# Antibody Fv variants against thioredoxin

The target was thioredoxin: MKIVVYGTGCANCQALENNARKAVEELGVDAEIVKVKEMDKIFEAGITGTPGLGIDGEIKSMGRIPSADEIKKWINAKK

The starting Fv, with heavy (HC) and light (LC) chains each numbered sequentially: VH: EVQLVQSGAEVKKPGASVKVSCKASGYTFTDYSMHWVRQAPGQGLEWIGGINIRRGITIYRRKFQGRVTMTADTSTSTVYMELSSLRSEDTAVYYCARLTPHNKLYWGQGTLVTVSS VL: DVQVTQSPSSLSASVGDRVTITCRSSQSLTSLDGDNFLSWYLHKPGKAPQLLIYEGSTRESGVPDRFSGSGSGTDFTLTISSLQPEDFATYYCMQAYDLLLTFGQGTKVEIK

All structures and binding changes described here were computed predictions, not measurements.

## 1. HC I57D + HC I59F

Carrying HC I57D + HC I59F, the modelled complex appeared less stable than the starting design, which remained the running best. In CDR-H2, HC I59 had rested against target F43 and T48, while HC I57 skimmed both and G46. The mutant could not be placed reliably. A carboxylate may be costly beside this uncharged patch, but the two swaps were not separated.

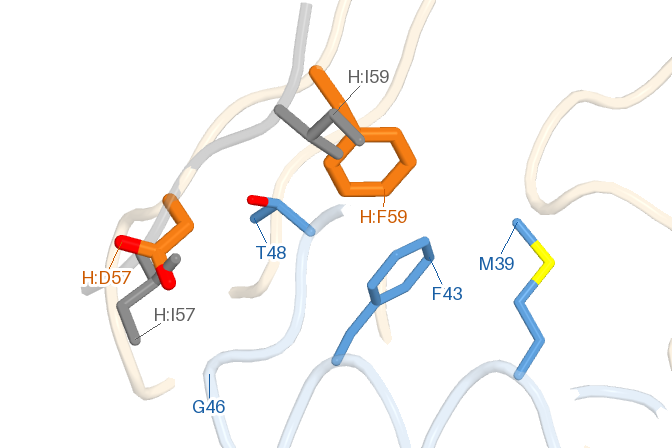
HC I57D + HC I59F near target M39, F43, G46 and T48, with old side chains in gray, new ones in orange and target residues in blue. Only one of the repeated predictions is pictured each time, with dashes for its possible hydrogen bonds; a bond that most other predictions lack is treated as absent in the text.

## 2. HC P101Y + LC D33R

Benchmarked against the running best, the HC P101Y + LC D33R mutant ranked lower for predicted binding. LC D33 had formed a salt bridge with target K37, whereas HC P101 only brushed target E38. No dependable structure emerged. Arginine facing a lysine would plausibly turn attraction into repulsion, although replacing the proline may also have mattered.

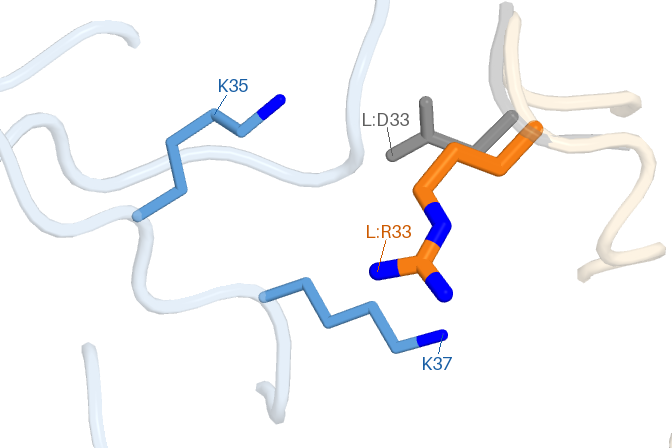
LC D33R beside target K35 and K37.

## 3. HC R54K + HC R55K

Relative to the running best, HC R54K + HC R55K left the predicted association about the same and was not kept. HC K54 preserved the salt bridge to target E44. HC K55 still hydrogen-bonded to that residue's backbone, while its packing shifted from target A45 to E44. Lysine, also long and positive, apparently did much the same job as arginine.

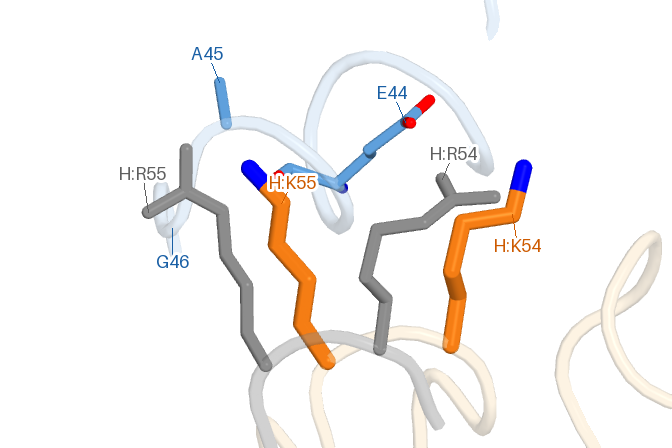
HC R54K + HC R55K with target E44, A45 and G46.

## 4. HC I57L + LC L99Y

Under HC I57L + LC L99Y, the predicted affinity moved downward. LC L99, in CDR-L3, had nestled among target M39, I42 and I47 through T50, while HC I57 made only glancing contact. The mutant's binding geometry was uncertain. A larger, hydroxyl-bearing ring may not fit where leucine did, though this pair alone could not establish that.

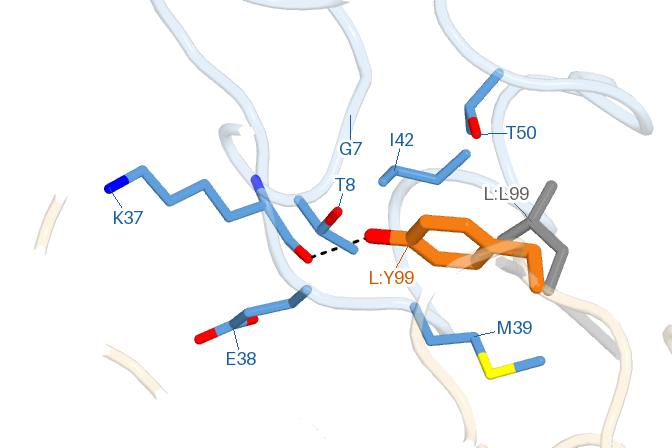
LC L99Y among target T8, K37, E38, M39, I42 and T50.

## 5. HC I59S + LC F37D

Predicted binding after HC I59S + LC F37D remained comparable, and the running best stood. Serine at HC 59 kept the contact with target F43 but not T48, and aspartate at LC 37 gave up the ring's contact with target T8. Hydrogen bonds from LC L32 and LC Y97 to target T8, G9 and C10 also disappeared. A new hydrogen bond from LC D98 to target T50, and packing of HC R54 against target E44, may have compensated.

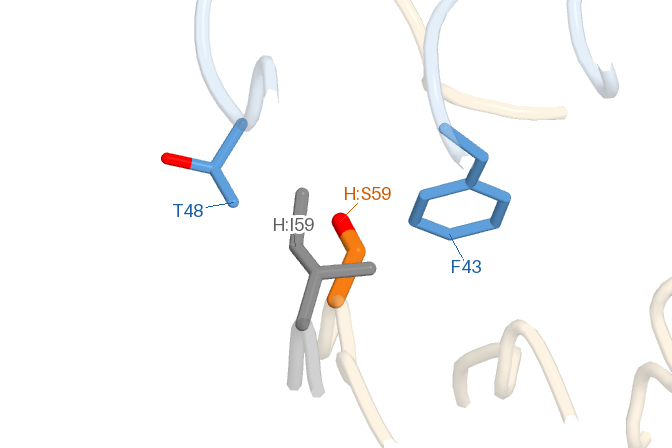
HC I59S next to target F43 and T48.

## 6. HC I51V + HC I57L

With HC I51V + HC I57L, the modelled complex appeared about as stable as the running best, and neither swap was retained. HC 51 grazed target F43 with either side chain, while HC L57 and HC R55 settled against target G46. Because HC I57L was tolerated here, LC L99Y became the likelier cause of the decline in mutant 4.

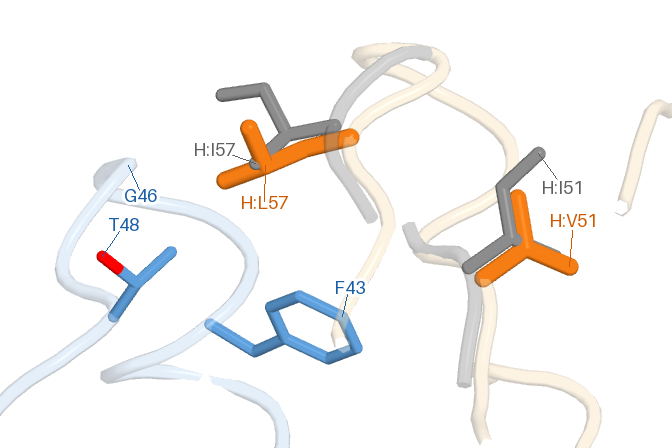
HC I51V + HC I57L near target F43, G46 and T48.

## 7. HC D31Y + HC I59F

The HC D31Y + HC I59F mutant ranked about level with the running best for predicted binding and was set aside. HC 31 stayed at the fringe of target D40, and HC F59 covered target F43 and T48 as isoleucine had. Elsewhere, some packing shifted and LC Y97 lost its hydrogen bond to target C10. The tolerance for phenylalanine pointed to HC I57D as the probable liability in mutant 1.

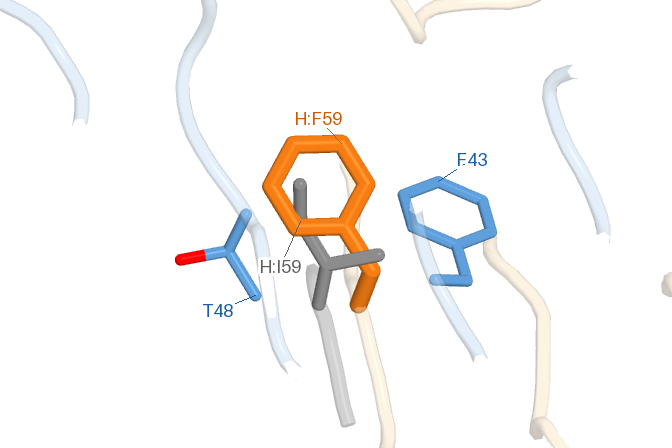
HC I59F alongside target F43 and T48.

## 8. HC I51V + LC L101P

HC I51V + LC L101P did not appreciably alter the computed association, so the running best was unchanged. Proline maintained the leucine's nonpolar contact with target M39, and HC 51 remained marginal to target F43. HC H35 gained packing against target F43 and HC N103 a hydrogen bond to the target M39 backbone, without evident net benefit.

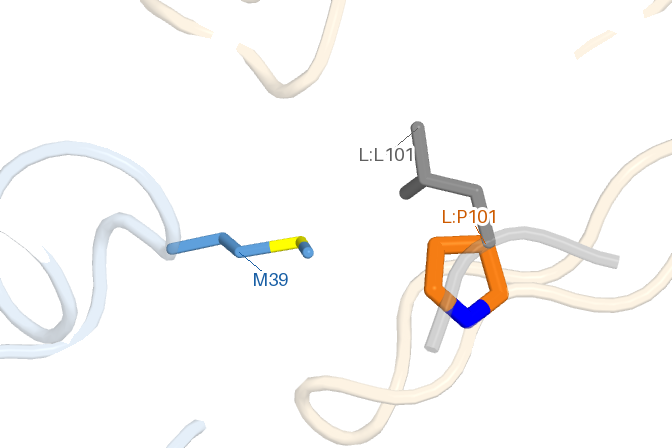
LC L101P beside target M39.

## 9. HC R54N + HC N103D

Under HC R54N + HC N103D, the predicted affinity moved upward, and this mutant became the running best. At HC 54, the salt bridge to target E44 gave way to a hydrogen bond and packing, suggesting that a neutral amide was an adequate partner for that glutamate. HC 103, in CDR-H3, hardly reached target M39 before or after. These contacts did not reveal which swap produced the gain.

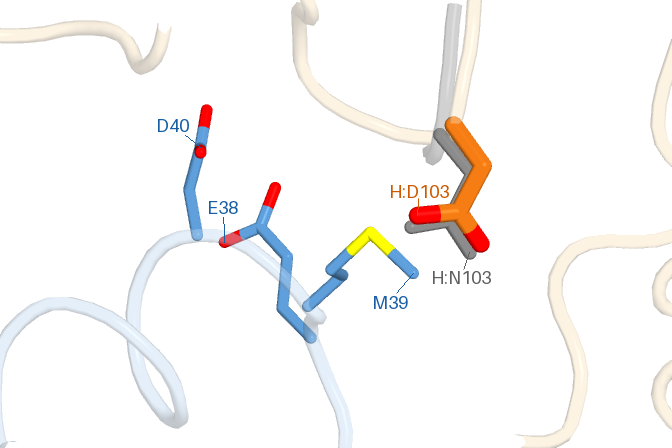
HC N103D near target E38, M39 and D40.

## 10. HC Y32H + HC R55K

Predicted binding after HC Y32H + HC R55K improved, and both swaps were carried forward. HC R55 had hydrogen-bonded to the target E44 backbone and lain against E44 and A45; the lysine leaned on target G46 instead. HC 32 had minimal contact with target D40 as either tyrosine or histidine. The contacts offered no clear explanation for the improvement.

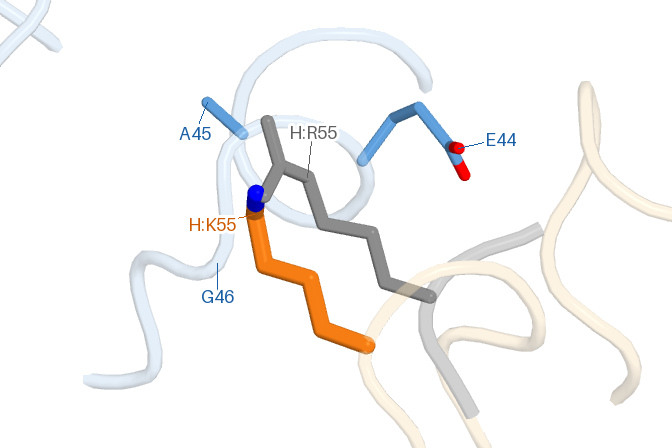
HC R55K with target E44, A45 and G46.

## 11. HC H32Y + HC N52I

Carrying HC H32Y + HC N52I, the modelled complex appeared less stable than the running best. HC N52 had packed against target F43 and hydrogen-bonded to the backbone of F43 and E44. Isoleucine touched target F43 and G46, but its side chain cannot make such bonds. That loss may have contributed, although the restored HC Y32 also had no consistent target contact and LC Y97 lost its bond to target C10.

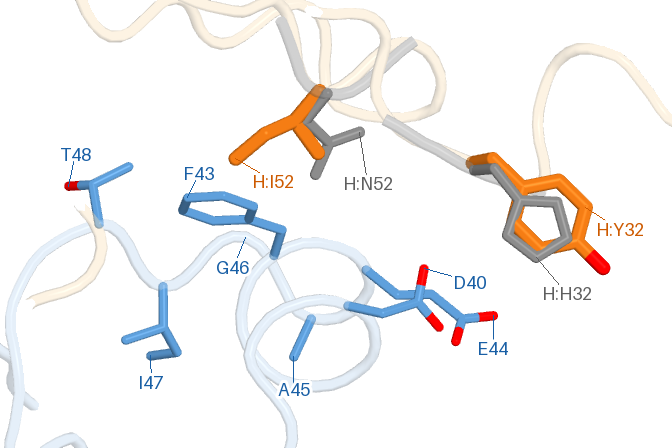
HC H32Y + HC N52I near target D40 and F43 through T48.

## 12. HC N52H + LC Y97V

Benchmarked against the running best, HC N52H + LC Y97V ranked far lower for predicted binding. Histidine lay against target F43 and E44 without the asparagine's hydrogen bonds. LC V97 kept its main-chain bond to target T8 but lost the tyrosine's packing on T8 and C10 and its bond to the C10 backbone. Losses on both chains probably outweighed new hydrogen bonds from HC S33 to target D40 and from HC K55 to target E44.

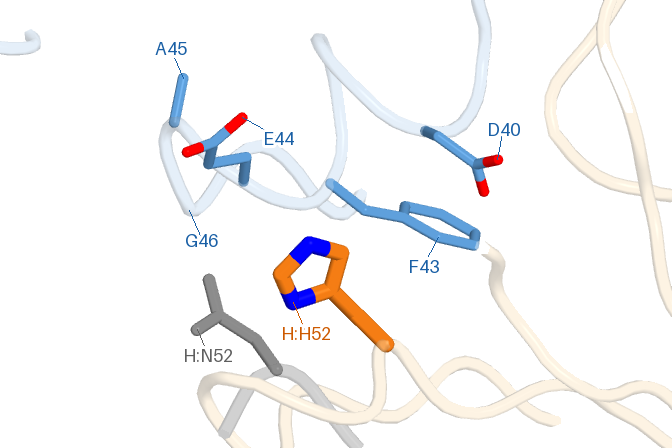
HC N52H beside target D40 and F43 through G46.

## 13. HC T100S + HC P101S

Relative to the running best, HC T100S + HC P101S greatly weakened the predicted association. Both original residues had been peripheral, and HC S101 even added a main-chain hydrogen bond with target D40. However, HC D103, which by now packed against target E38 and M39 and bonded to the M39 backbone, lost those contacts. Removing the rigid proline may have reshaped CDR-H3, though neither swap was tested alone.

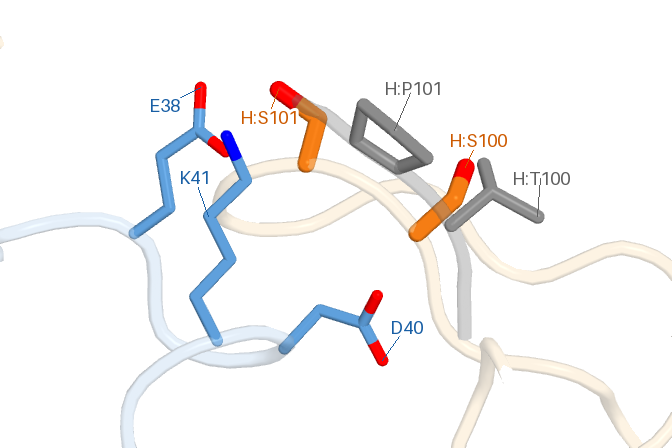
HC T100S + HC P101S near target E38, D40 and K41.

## 14. HC H32N + HC N52Y

Under HC H32N + HC N52Y, the predicted affinity fell far below that of the running best. HC H32 had only skimmed target D40, whereas HC N52 had bonded to the backbone of target F43 and E44. The new contacts could not be modelled with confidence. Tyrosine may be too bulky for that role, consistent with the earlier HC 52 mutants, though each included a second swap.

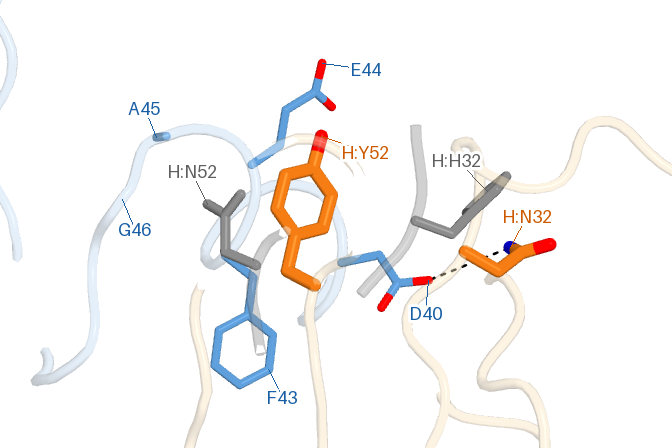
HC H32N + HC N52Y with target D40 and F43 through G46.

## 15. HC T100G + LC D98T

Predicted binding after HC T100G + LC D98T improved, making this the running best. Before and after, HC 100 only brushed target D40 and LC 98 only brushed target M39. Elsewhere, LC L32 gained packing against target C10. The direct contacts did not account for the gain; a subtle adjustment of either CDR3 loop was one possibility.

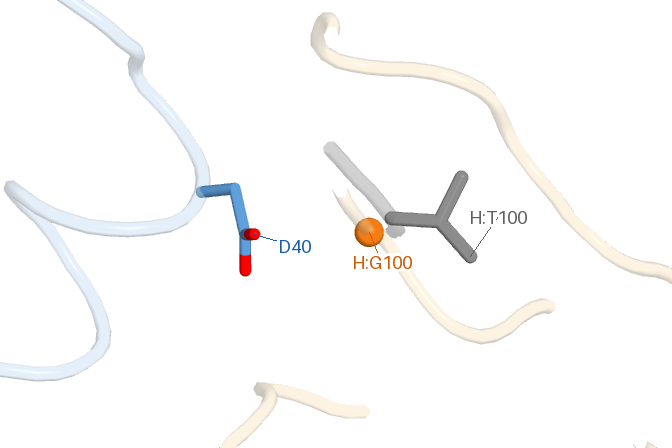
HC T100G next to target D40.

## 16. HC G100L + LC L32F

Carrying HC G100L + LC L32F, the modelled complex appeared far less stable than the running best. LC F32 retained the leucine's main-chain bond with target G9 and its packing against C10 and Q14, and also reached A11. HC 100 stayed peripheral to target D40, and HC D103 no longer sat close to the like-charged target E38. None of this explained the drop, although either larger side chain might have strained its loop.

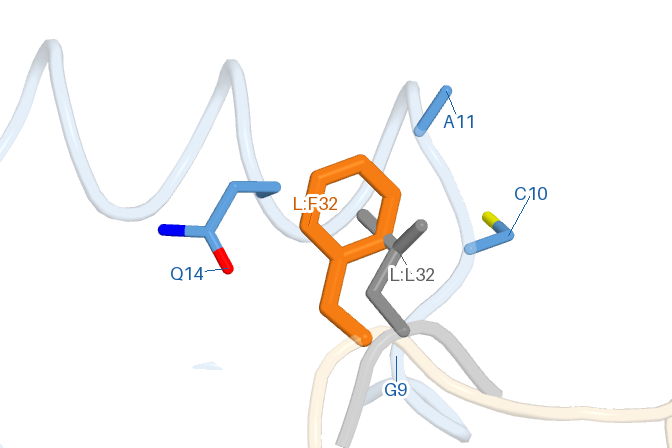
LC L32F among target G9, C10, A11 and Q14.

## 17. LC S31M + LC L32P

Against the running best, the LC S31M + LC L32P mutant ranked lower for predicted binding. Methionine extended the serine's contact with target G9 to T8 and K37. Proline touched only target G9, losing the leucine's main-chain bond there and its packing against C10 and Q14. Proline's lack of a backbone NH could explain the missing bond. LC D33 also lost a salt bridge to target K35, which may have added to the cost.

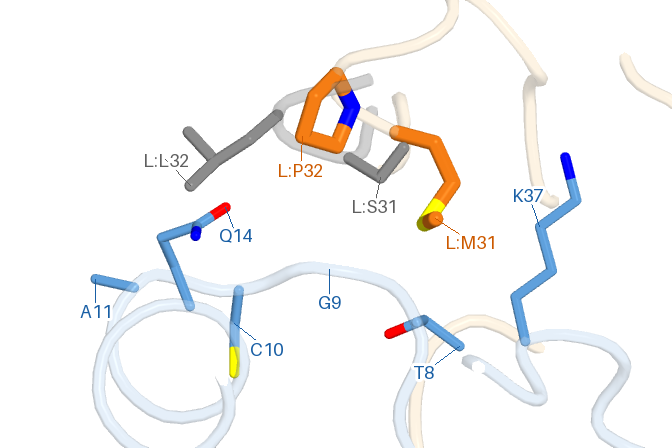
LC S31M + LC L32P near target T8 through A11, Q14 and K37.

## The overall best and what thioredoxin favored

The overall best was mutant 15: VH: EVQLVQSGAEVKKPGASVKVSCKASGYTFTDHSMHWVRQAPGQGLEWIGGININKGITIYRRKFQGRVTMTADTSTSTVYMELSSLRSEDTAVYYCARLGPHDKLYWGQGTLVTVSS VL: DVQVTQSPSSLSASVGDRVTITCRSSQSLTSLDGDNFLSWYLHKPGKAPQLLIYEGSTRESGVPDRFSGSGSGTDFTLTISSLQPEDFATYYCMQAYTLLLTFGQGTKVEIK

It carried HC Y32H + HC R54N + HC R55K + HC T100G + HC N103D + LC D98T. It ranked far above the starting design for predicted binding, and its interface was modelled with confidence.

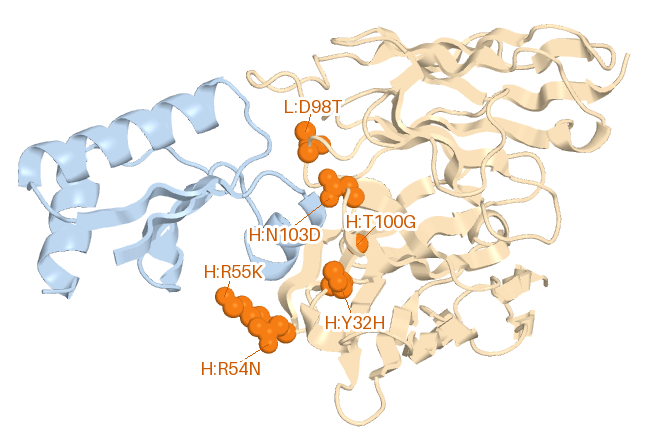
The whole final complex, with thioredoxin in pale blue, the Fv in pale orange and side chains that differ from the start as orange spheres.

On the light chain, the predictions favored tyrosine at LC 97 and leucine at LC 32, which combined packing with hydrogen bonds along the target's T8 to C10 loop. Aspartates at LC 33 and LC 35 paired with target K37, the former also with K35. Leucine at LC 99 suited the largely nonpolar patch of target M39, F43, T48 and G49.

On the heavy chain, they favored asparagine at HC 52, a small amide that bonded to the backbone of target F43 and E44. HC S33, HC H35 and HC I59 surrounded target F43, with HC 59 accepting both smaller and larger side chains. HC L99 and HC D103 met target M39 and D40, the aspartate bonding to their backbone despite the nearby target E38. HC H32 hydrogen-bonded to target D40 and HC K55 to the target A45 backbone, while a salt bridge from HC 54 appeared dispensable.

The predictions disfavored mutants that replaced HC N52, LC Y97 or HC P101, or that put arginine at LC 33, aspartate at HC 57, tyrosine at LC 99, leucine at HC 100, or proline or phenylalanine at LC 32. Because the swaps came in pairs, each single-position preference remained an inference. Overall, the predictions favored matched charges and preserved backbone hydrogen bonds over added bulk.